# Design review: a nanobody against 24979_t:CDS:1

The target is 24979_t:CDS:1, a protein from the fungal family Gigasporaceae, and the sequence used here may be a single domain of it.

Target sequence: MTYNKFEDSRHMPSTQKEVNESEEEIQKALTNSYNSYIPFKSNDGFILNLFHYFIKLFNIHYETAYVVNTLRQYFIDNNADPLNTFNKLIHHQNQSYFTSIIGYFYQFGIGTEISYRLASKFYSRSNIQDKKTSYSLNNSDSLFFNDFIENNYNIGKISLAYLYFYGIGVKEDNQKAFLLCNETIKNNYGLGQYLVGKCFEEGYDVAFKWPSID

Starting nanobody (VHH): QVQLVESGGGVVQTGDSLMLSCTVSGHISDDYYLGWFRQTPRKQREFVAAITYDGDAEIYGNSVKGRFTVSRDNAKNMVYLRMNSLKPEDTAVYFCAVLPYKLSDSSGLRALNYWGQGTQVTVSS

Structure prediction before any mutation:
């Protein structure tokens, strides 16, 4: 259902509707949104379902090994090749919506070799993605893409916090980890809540100090 | 300025429930968590739980998740810790605390180290 509506999301008003000054401002906003948004093709269904499934996994706090194994099983259950899927993600015209999952695949070697440097890089792209890019169509496609944008941003931020907390591919920085994951705390991602809790347990090194209880 | 006073500790048996309360005197803005920490007999310091001002985010340590619930009553300036299915490993001094939440680089790194004096919880086998 939602997959078919992605092609329909290109029903933007004609330029003729926007010839007056108010319509010129609307057309400029639509043009900027359109230039930031490339419609998904009808054969993107698996990638969209995969990303949706990935988002759901971040609502549940599990050990990293469980999450990775669950994603690998998802490929098996769908007769999908992780290598082919990763190549589609990395070369996708709408790559900016998937930078969090691309980073995750680099971090854990799903469809690619492990690269903590590239994982960190793609997570960082999720964090700086311009949230002003709005989906100008007022329909279910608009809500669907806004959900992807918000989750990609937040999951990227939490995943980058994980790297900083454990010093994976980056110098350990527990303050930066706290600031990153705490920004997402009201979104109720289990890993984000876990990392904030770990930062409180470490009592650390920048923002708060344990009382002397010896 | 701000004082935190815990109450509700005691001696209970494995499997029991207990509720701790923390009375906050003074003003705390909505920029902070209220939370609970504990120190075990082996002097291990553990994060237990924290809650935002509006109650819309609750954070739990892994050893207590699913068993403990943190809540707050802003009208009474109180935070609570409901402890279910208690185990001997939960034996500790429990502290109420004010924790950083909304930090900015310039002002948010000043830790507010407001802690209570603690209340003892002892869980017998």
């Amino acid at each position: 259902m939602t997959y078919n509506k992605f092609e329909d999301s290109r029903h933007m008003p004609s330029t003729q509707k926007e010839v007056n000054e108010s319509e010129e401002e609307i057309q400029k906003a639509l043009t900027n949104s359109y230039n930031s948004y490339i419609p998904f093709k009808s054969n993107d269904g698996f990638i969209l379902n995969l990303f949706h499934y990935f988002i759901k996994l971040f609502n549940i706090h599990y050990e990293t090994a469980y999450v990775v194994n669950t994603l690998r099983q998802y490929f098996i259950d769908n007769n999908a090749d992780p290598l082919n899927t990763f190549n589609k993600l990395i070369h996708h015209q709408n790559q900016s919506y998937f930078t969090s999952i691309i980073g995750y695949f680099y971090q854990f070697g799903i469809g690619t070799e492990i690269s903590y440097r590239l994982a960190s890089k793609f997570y960082s792209r999720s964090n700086i993605q311009d949230k002003k890019t709005s989906y100008s169509l007022n329909n279910s496609d608009s809500l669907f893409f806004n959900d992807f944008i918000e989750n990609n941003y937040n999951i990227g931020k939490i995943s980058l916090a994980y790297l900083y907390f454990y010093g994976i591919g980056v110098k350990e920085d527990n303050q930066k980890a706290f600031l990153l994951c705490n920004e997402t705390i009201k979104n109720n991602y289990g890993l984000g809540q876990y990392l904030v809790g770990k930062c409180f347990e470490e009592g650390y090194d920048v923002a708060f100090k344990w009382p002397s209880i010896d | 300025q701000v004082q935190l006073v815990e109450s509700g500790g005691g001696v209970v048996q494995t499997g029991d429930s207990l509720m701790l309360s923390c009375t906050v005197s003074g003003h705390i803005s909505d920029d902070y968590y209220l939370g609970w920490f504990r120190q075990t007999p082996r002097k291990q310091r553990e994060f237990v739980a924290a809650i935002t001002y509006d109650g819309d985010a609750e954070i739990y340590g892994n050893s207590v998740k699913g068993r403990f619930t943190v809540s707050r009553d802003n009208a009474k300036n109180m935070v609570y810790l409901r402890m279910n299915s208690l185990k001997p490993e939960d034996t500790a001094v429990y502290f109420c605390a004010v924790l950083p939440y909304k930090l900015s680089d310039s002002s948010g790194l000043r830790a507010l180290n407001y802690w209570g004096q603690g209340t003892q919880v002892t869980v017998s086998s």

The site lies toward the target's C-terminus, on a helical surface running from about Q175 to E201 and on the loop that follows, out to I213. Numbering is sequential along each chain and follows no antibody scheme. Every structure and outcome here is a computed prediction, not a laboratory measurement.

In the starting model, the binder's CDRs mostly face the helices, while its framework reaches target F200, W210 and I213. Each candidate is built on and compared with the working design, the best one so far.

## The CDR3 and CDR2 edges

The first candidate is Y101H+L109F. Binder Y101 rests against target I185 and K186 and hydrogen-bonds to N182 through its backbone, while binder L109 touches target Q175 and A207. The pair is expected to weaken binding and is dropped. F109 adds target F178, but H101 keeps only the backbone bond. The lost packing at 101 may outweigh the gain at 109.

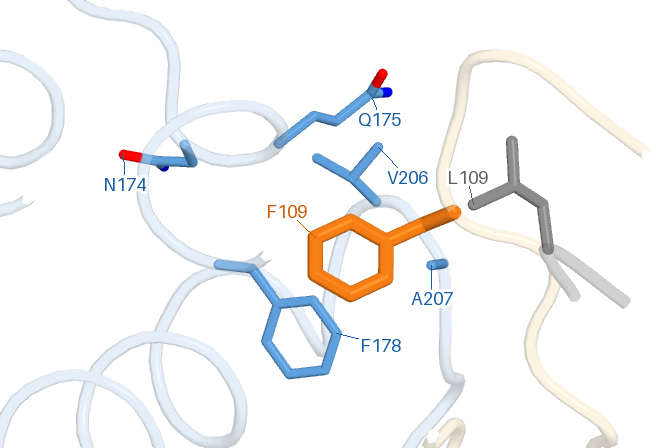
L109F is shown near target Q175, F178 and A207, with the old side chain gray, the new one orange and target residues blue. Only one of the repeated predictions is pictured each time, with dashes for its possible hydrogen bonds; the text goes by what most predictions agree on, which may be fewer bonds.

In D56Y+L109I, binder D56 starts out salt-bridged to target K186, and L109 again lies on target Q175 and A207. The predicted effect is favorable for binding, and this becomes the working design. Y56 only grazes target N188, and I109 has no lasting contact. However, the pose shifts, bringing binder Y33 onto target F178 and V196, and binder T52 onto I185. The benefit may come from this reseating, though neither replacement can be credited alone.

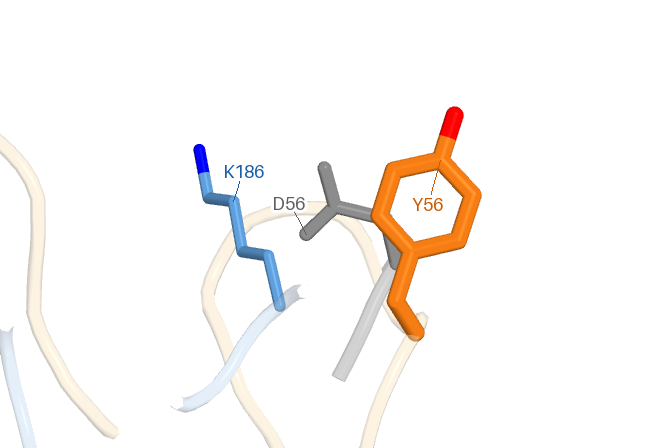
D56Y is shown beside target K186.

## The helical face around N182, I185 and V196

I59S+P100V changes binder I59, which sits on target V196, and binder P100, which brushes F178. Per the model, the pair probably lowers affinity sharply, so it is set aside. No reliable pose emerges. Serine may give up a useful nonpolar contact, and losing proline may loosen CDR3.

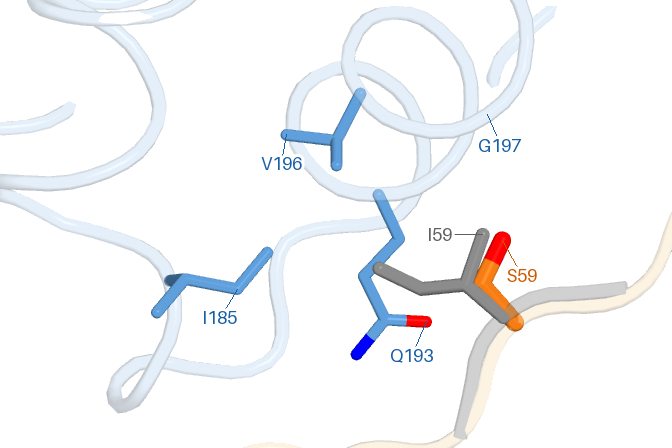
I59S is laid onto the earlier design's pose, near target I185, Q193 and V196.

Next is Y33K+Y101A. Binder Y33 contacts target F178, V196 and F200 and hydrogen-bonds to N182, while binder Y101 lies against N182 and I185. The pair is predicted to be a major setback and is not kept. The model cannot place this binder with confidence. Removing both rings plausibly strips out much of the packing, and lysine would bring a charge to a largely nonpolar patch.

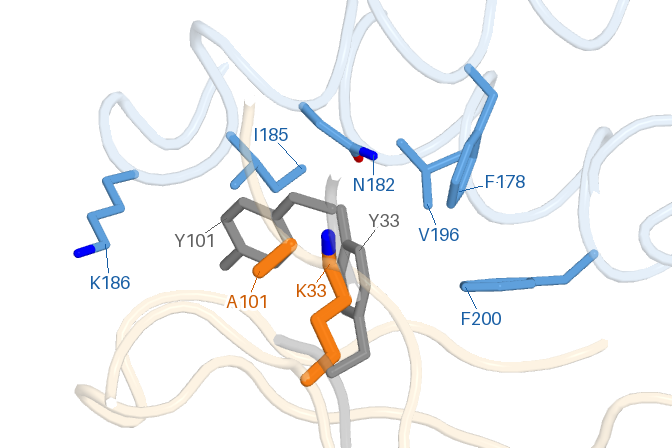
Y33K+Y101A is overlaid on the earlier pose, with target F178, N182, I185, V196 and F200.

D54T+Y101H alters binder D54, which forms a salt bridge with target K186, and the same Y101 on target N182 and I185. With these replacements the modelled complex seems more loosely bound, and the working design stands. T54 loses the salt bridge. H101 holds on to N182, but both it and binder T52 lose I185. Either change could be responsible, although histidine has now failed to cover I185 in two backgrounds.

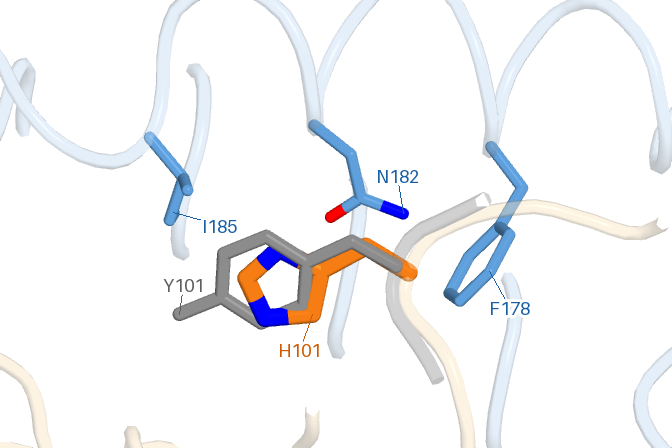
Y101H appears near target F178, N182 and I185, with the old binder laid onto the new pose.

E58R+Y101R places arginine at binder E58, which skims target Q193, and at Y101, over target N182 and I185. Predicted binding is worse than that of the working design, so neither is retained. R58 remains marginal. R101 gains a hydrogen bond to the backbone of target N182, yet it and binder T52 both lose I185. An added polar bond seems a poor trade for that nonpolar packing, though the added positive charge may also matter.

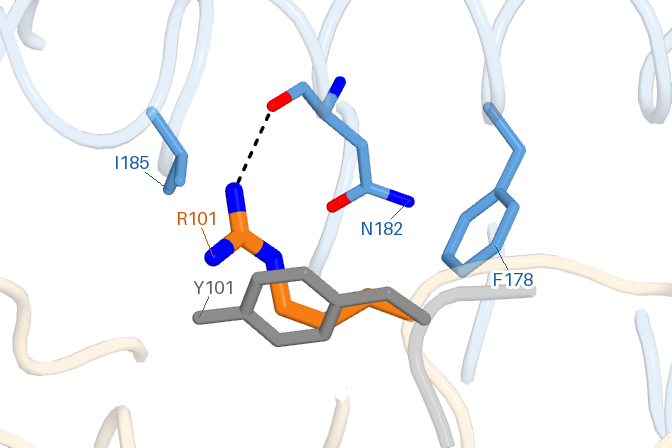
Y101R is drawn with target F178, N182 and I185, the old binder superposed on the new pose.

## The aromatic patch at F200 and F208

Y33F+L99A changes two binder residues that touch target F200, with Y33 also reaching target F178 and V196 and hydrogen-bonding to N182. The pair is expected to weaken binding greatly and is discarded. There is no dependable pose to inspect. Phenylalanine lacks the hydroxyl for the hydrogen bond and alanine has little reach toward F200, so either loss could be the cause.

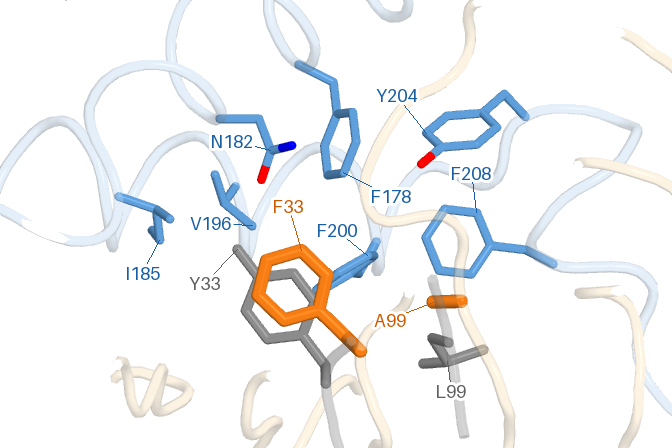
Y33F+L99A is shown among target F178, N182, V196, F200 and F208.

A57V+L99I involves binder A57, in faint contact with target I185 and Q193, and binder L99, on F200. The computed effect on binding is favorable, and both replacements enter the working design. V57 now sits against I185 and Q193, while I99 keeps F200 and adds target A207 and F208. Binder Y53 also gains a hydrogen bond to target K186. The β-branched side chains probably fill the available space better.

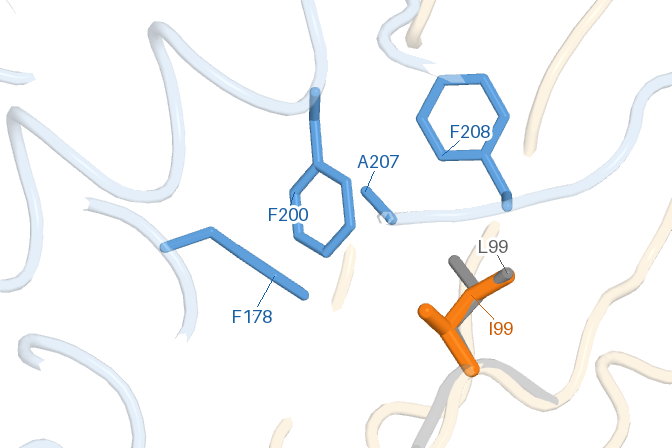
L99I is shown with target F178, F200, A207 and F208, the old binder laid onto the new pose.

In A50W+R110D, binder A50 lies directly against target F200, whereas binder R110 has no persistent partner on the target. Per the model, affinity probably falls steeply, and the candidate is rejected. Its pose is uncertain. Tryptophan may be too large for the space beside F200, but the charge reversal at 110 cannot be excluded as a cause.

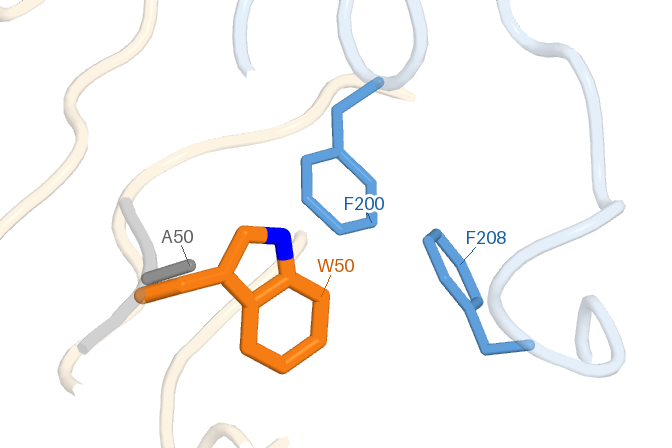
A50W is shown next to target F200 and F208.

I99V+L103I changes binder I99, on target F200, A207 and F208, and binder L103, on target Q175 and L179. The prediction makes this likely a wash, and the working design is unchanged. V99 loses A207 but keeps both aromatic rings, and I103 has the same partners as leucine. These conservative replacements appear to preserve the packing that matters.

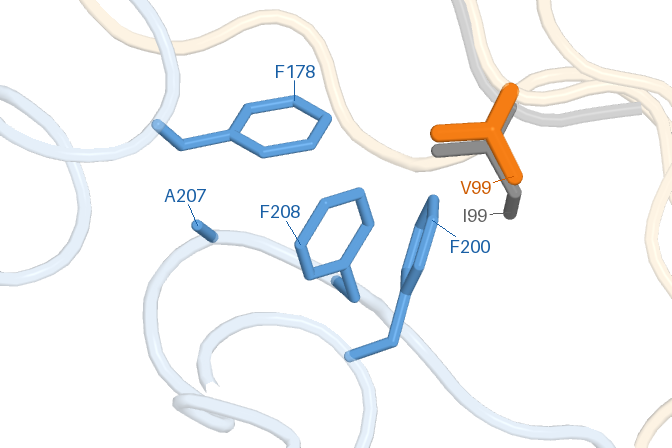
I99V is drawn with target F178, F200, A207 and F208.

E58R+I99L revisits binder E58, at the fringe of target Q193, and restores leucine where I99 meets target F200, A207 and F208. With this pair the computed complex seems more loosely bound, so E58 and I99 stay. R58 still just brushes Q193, L99 loses A207, and binder Y53 comes away from target K186. Since valine also loses A207 without an evident penalty, that contact alone is a weak explanation. Leucine's shape or the charge reversal at 58 may matter more.

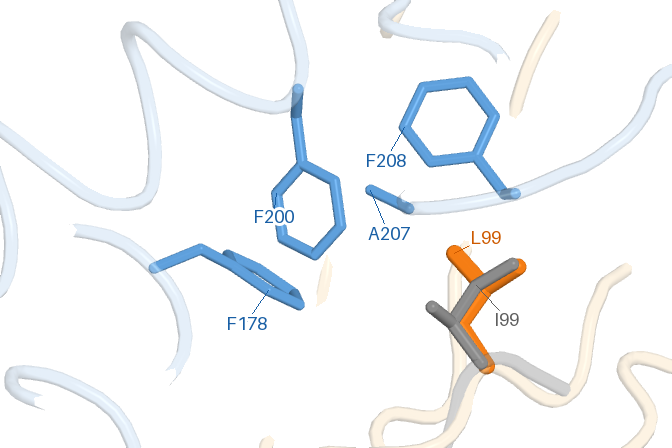
I99L is shown against target F178, F200, A207 and F208.

## Across the face from I185 to F200

Y56S+Y101M replaces binder Y56, now without a stable target contact, and Y101, which still lies on target N182 and I185. Predicted binding is better than that of the working design, and both replacements are carried forward. S56 lightly touches target K186 and N188. M101 retains the backbone bond to N182 and the packing on N182 and I185. Its flexible nonpolar chain seems to suit I185 better than histidine or arginine does, but the contacts do not clearly explain the gain over the tyrosines.

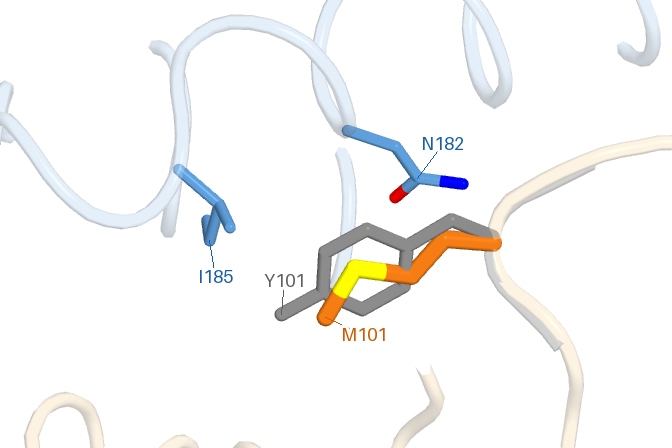
Y101M is shown beside target N182 and I185.

In Y33H+A50Y, binder Y33 spans target F178, N182, I185, V196 and F200, and binder A50 abuts F200. The pair is expected to weaken binding severely and is not adopted. The pose shifts, leaving H33 with only I185, while Y50 touches F200 and takes over the hydrogen bond to N182. Binder V57 also loses I185. Supplying that bond from another position apparently cannot make up for Y33's broad packing, and the bulk at 50 may help displace the binder.

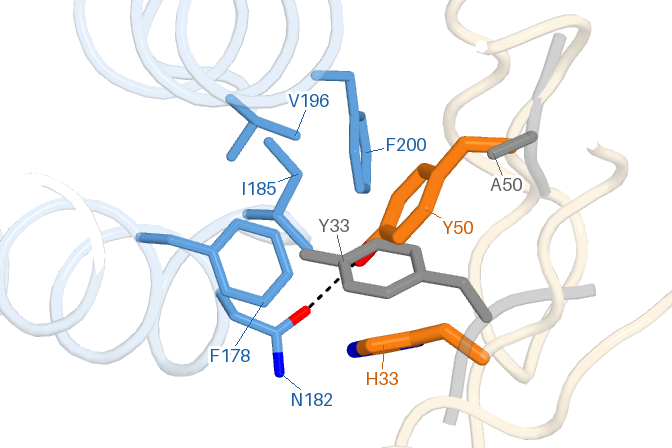
Y33H+A50Y is drawn with target F178, N182, I185, V196 and F200.

I99F+P100G changes binder I99, currently on target F200 and F208, and its neighbor P100, which grazes target F178. The modelled effect is unfavorable for binding, and the working design stays. F99 keeps only F200. Binder M101 gains target Q175, F178 and A207, but binder Y33 loses I185 and V196, and binder F37 loses F200. A larger ring next to a flexible glycine may rearrange CDR3 at the expense of the central packing.

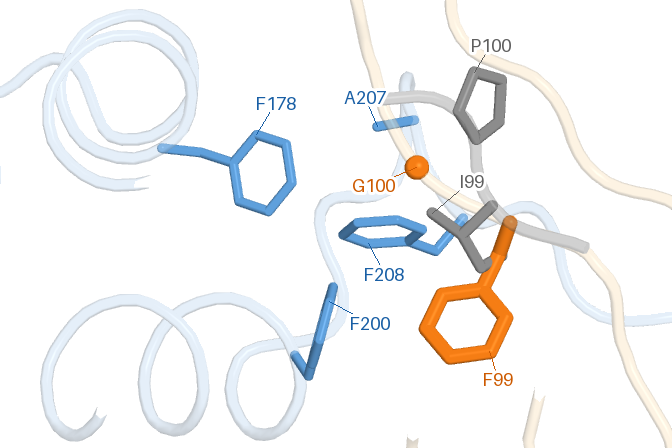
I99F+P100G is shown near target F178, F200, A207 and F208.

D31N+I59A alters binder D31, in slight contact with target K186, and binder I59, on target V196. With this pair the predicted complex seems more loosely bound, and neither replacement is kept. N31 has no steady partner, A59 leaves V196 and barely reaches target G197, and binder Y33 loses I185. Together with the serine candidate, this suggests that position 59 needs nonpolar bulk, though neither candidate isolates it.

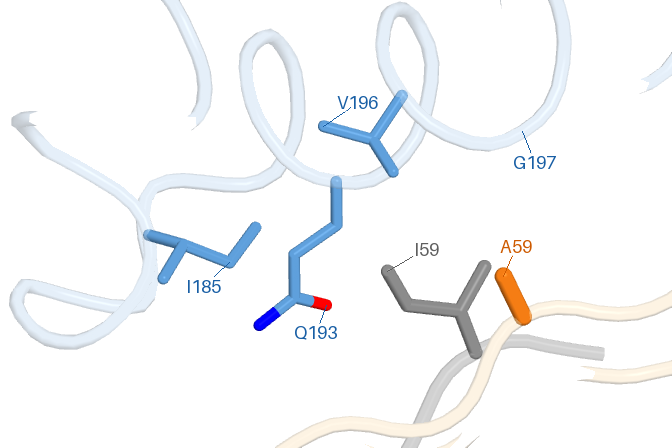
I59A is shown with target I185, Q193, V196 and G197.

## The whole interface

The best design overall is the one produced by Y56S+Y101M. Relative to the start it carries D56S+A57V+L99I+Y101M+L109I. It is predicted to bind far better than the starting nanobody, and its interface is modelled with confidence.

Final sequence: QVQLVESGGGVVQTGDSLMLSCTVSGHISDDYYLGWFRQTPRKQREFVAAITYDGSVEIYGNSVKGRFTVSRDNAKNMVYLRMNSLKPEDTAVYFCAVIPMKLSDSSGIRALNYWGQGTQVTVSS

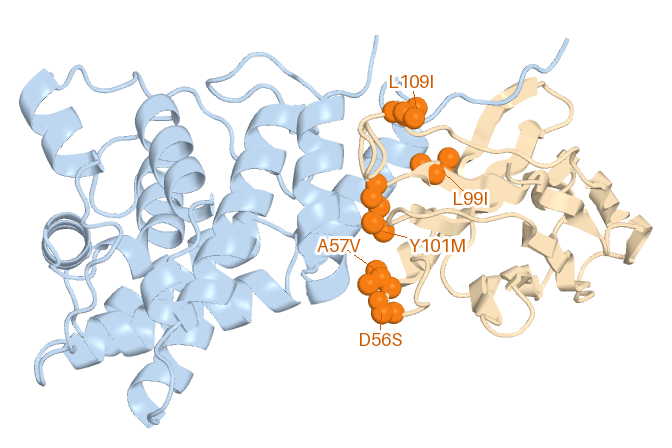
The whole final complex is shown with the target pale blue, the binder pale orange and side chains that differ from the start as orange spheres.

The predictions favor close nonpolar packing over target I185, V196, F200 and F208, with hydrogen bonds to N182. Because the replacements come in pairs, preferences at single positions are inferences. On the binder, they point to tyrosine at 33 for both packing and hydrogen bonding, a small residue at 50, valine at 57, isoleucine at 59, and isoleucine or valine at 99, followed by proline. Position 101 does best with a side chain such as methionine that covers target I185 while its backbone bonds to N182.

Around this core, the favored design keeps binder D54 paired with target K186 and an aliphatic residue at 103 against target Q175 and L179. Its framework aromatics F37, F47 and W115 together cover target F200 and W210. The predictions disfavor candidates that replace binder Y33 or P100, put large rings at 50 or 99, shorten 59, cut 99 down to alanine, place arginine at 58, or bring histidine, arginine or alanine to 101.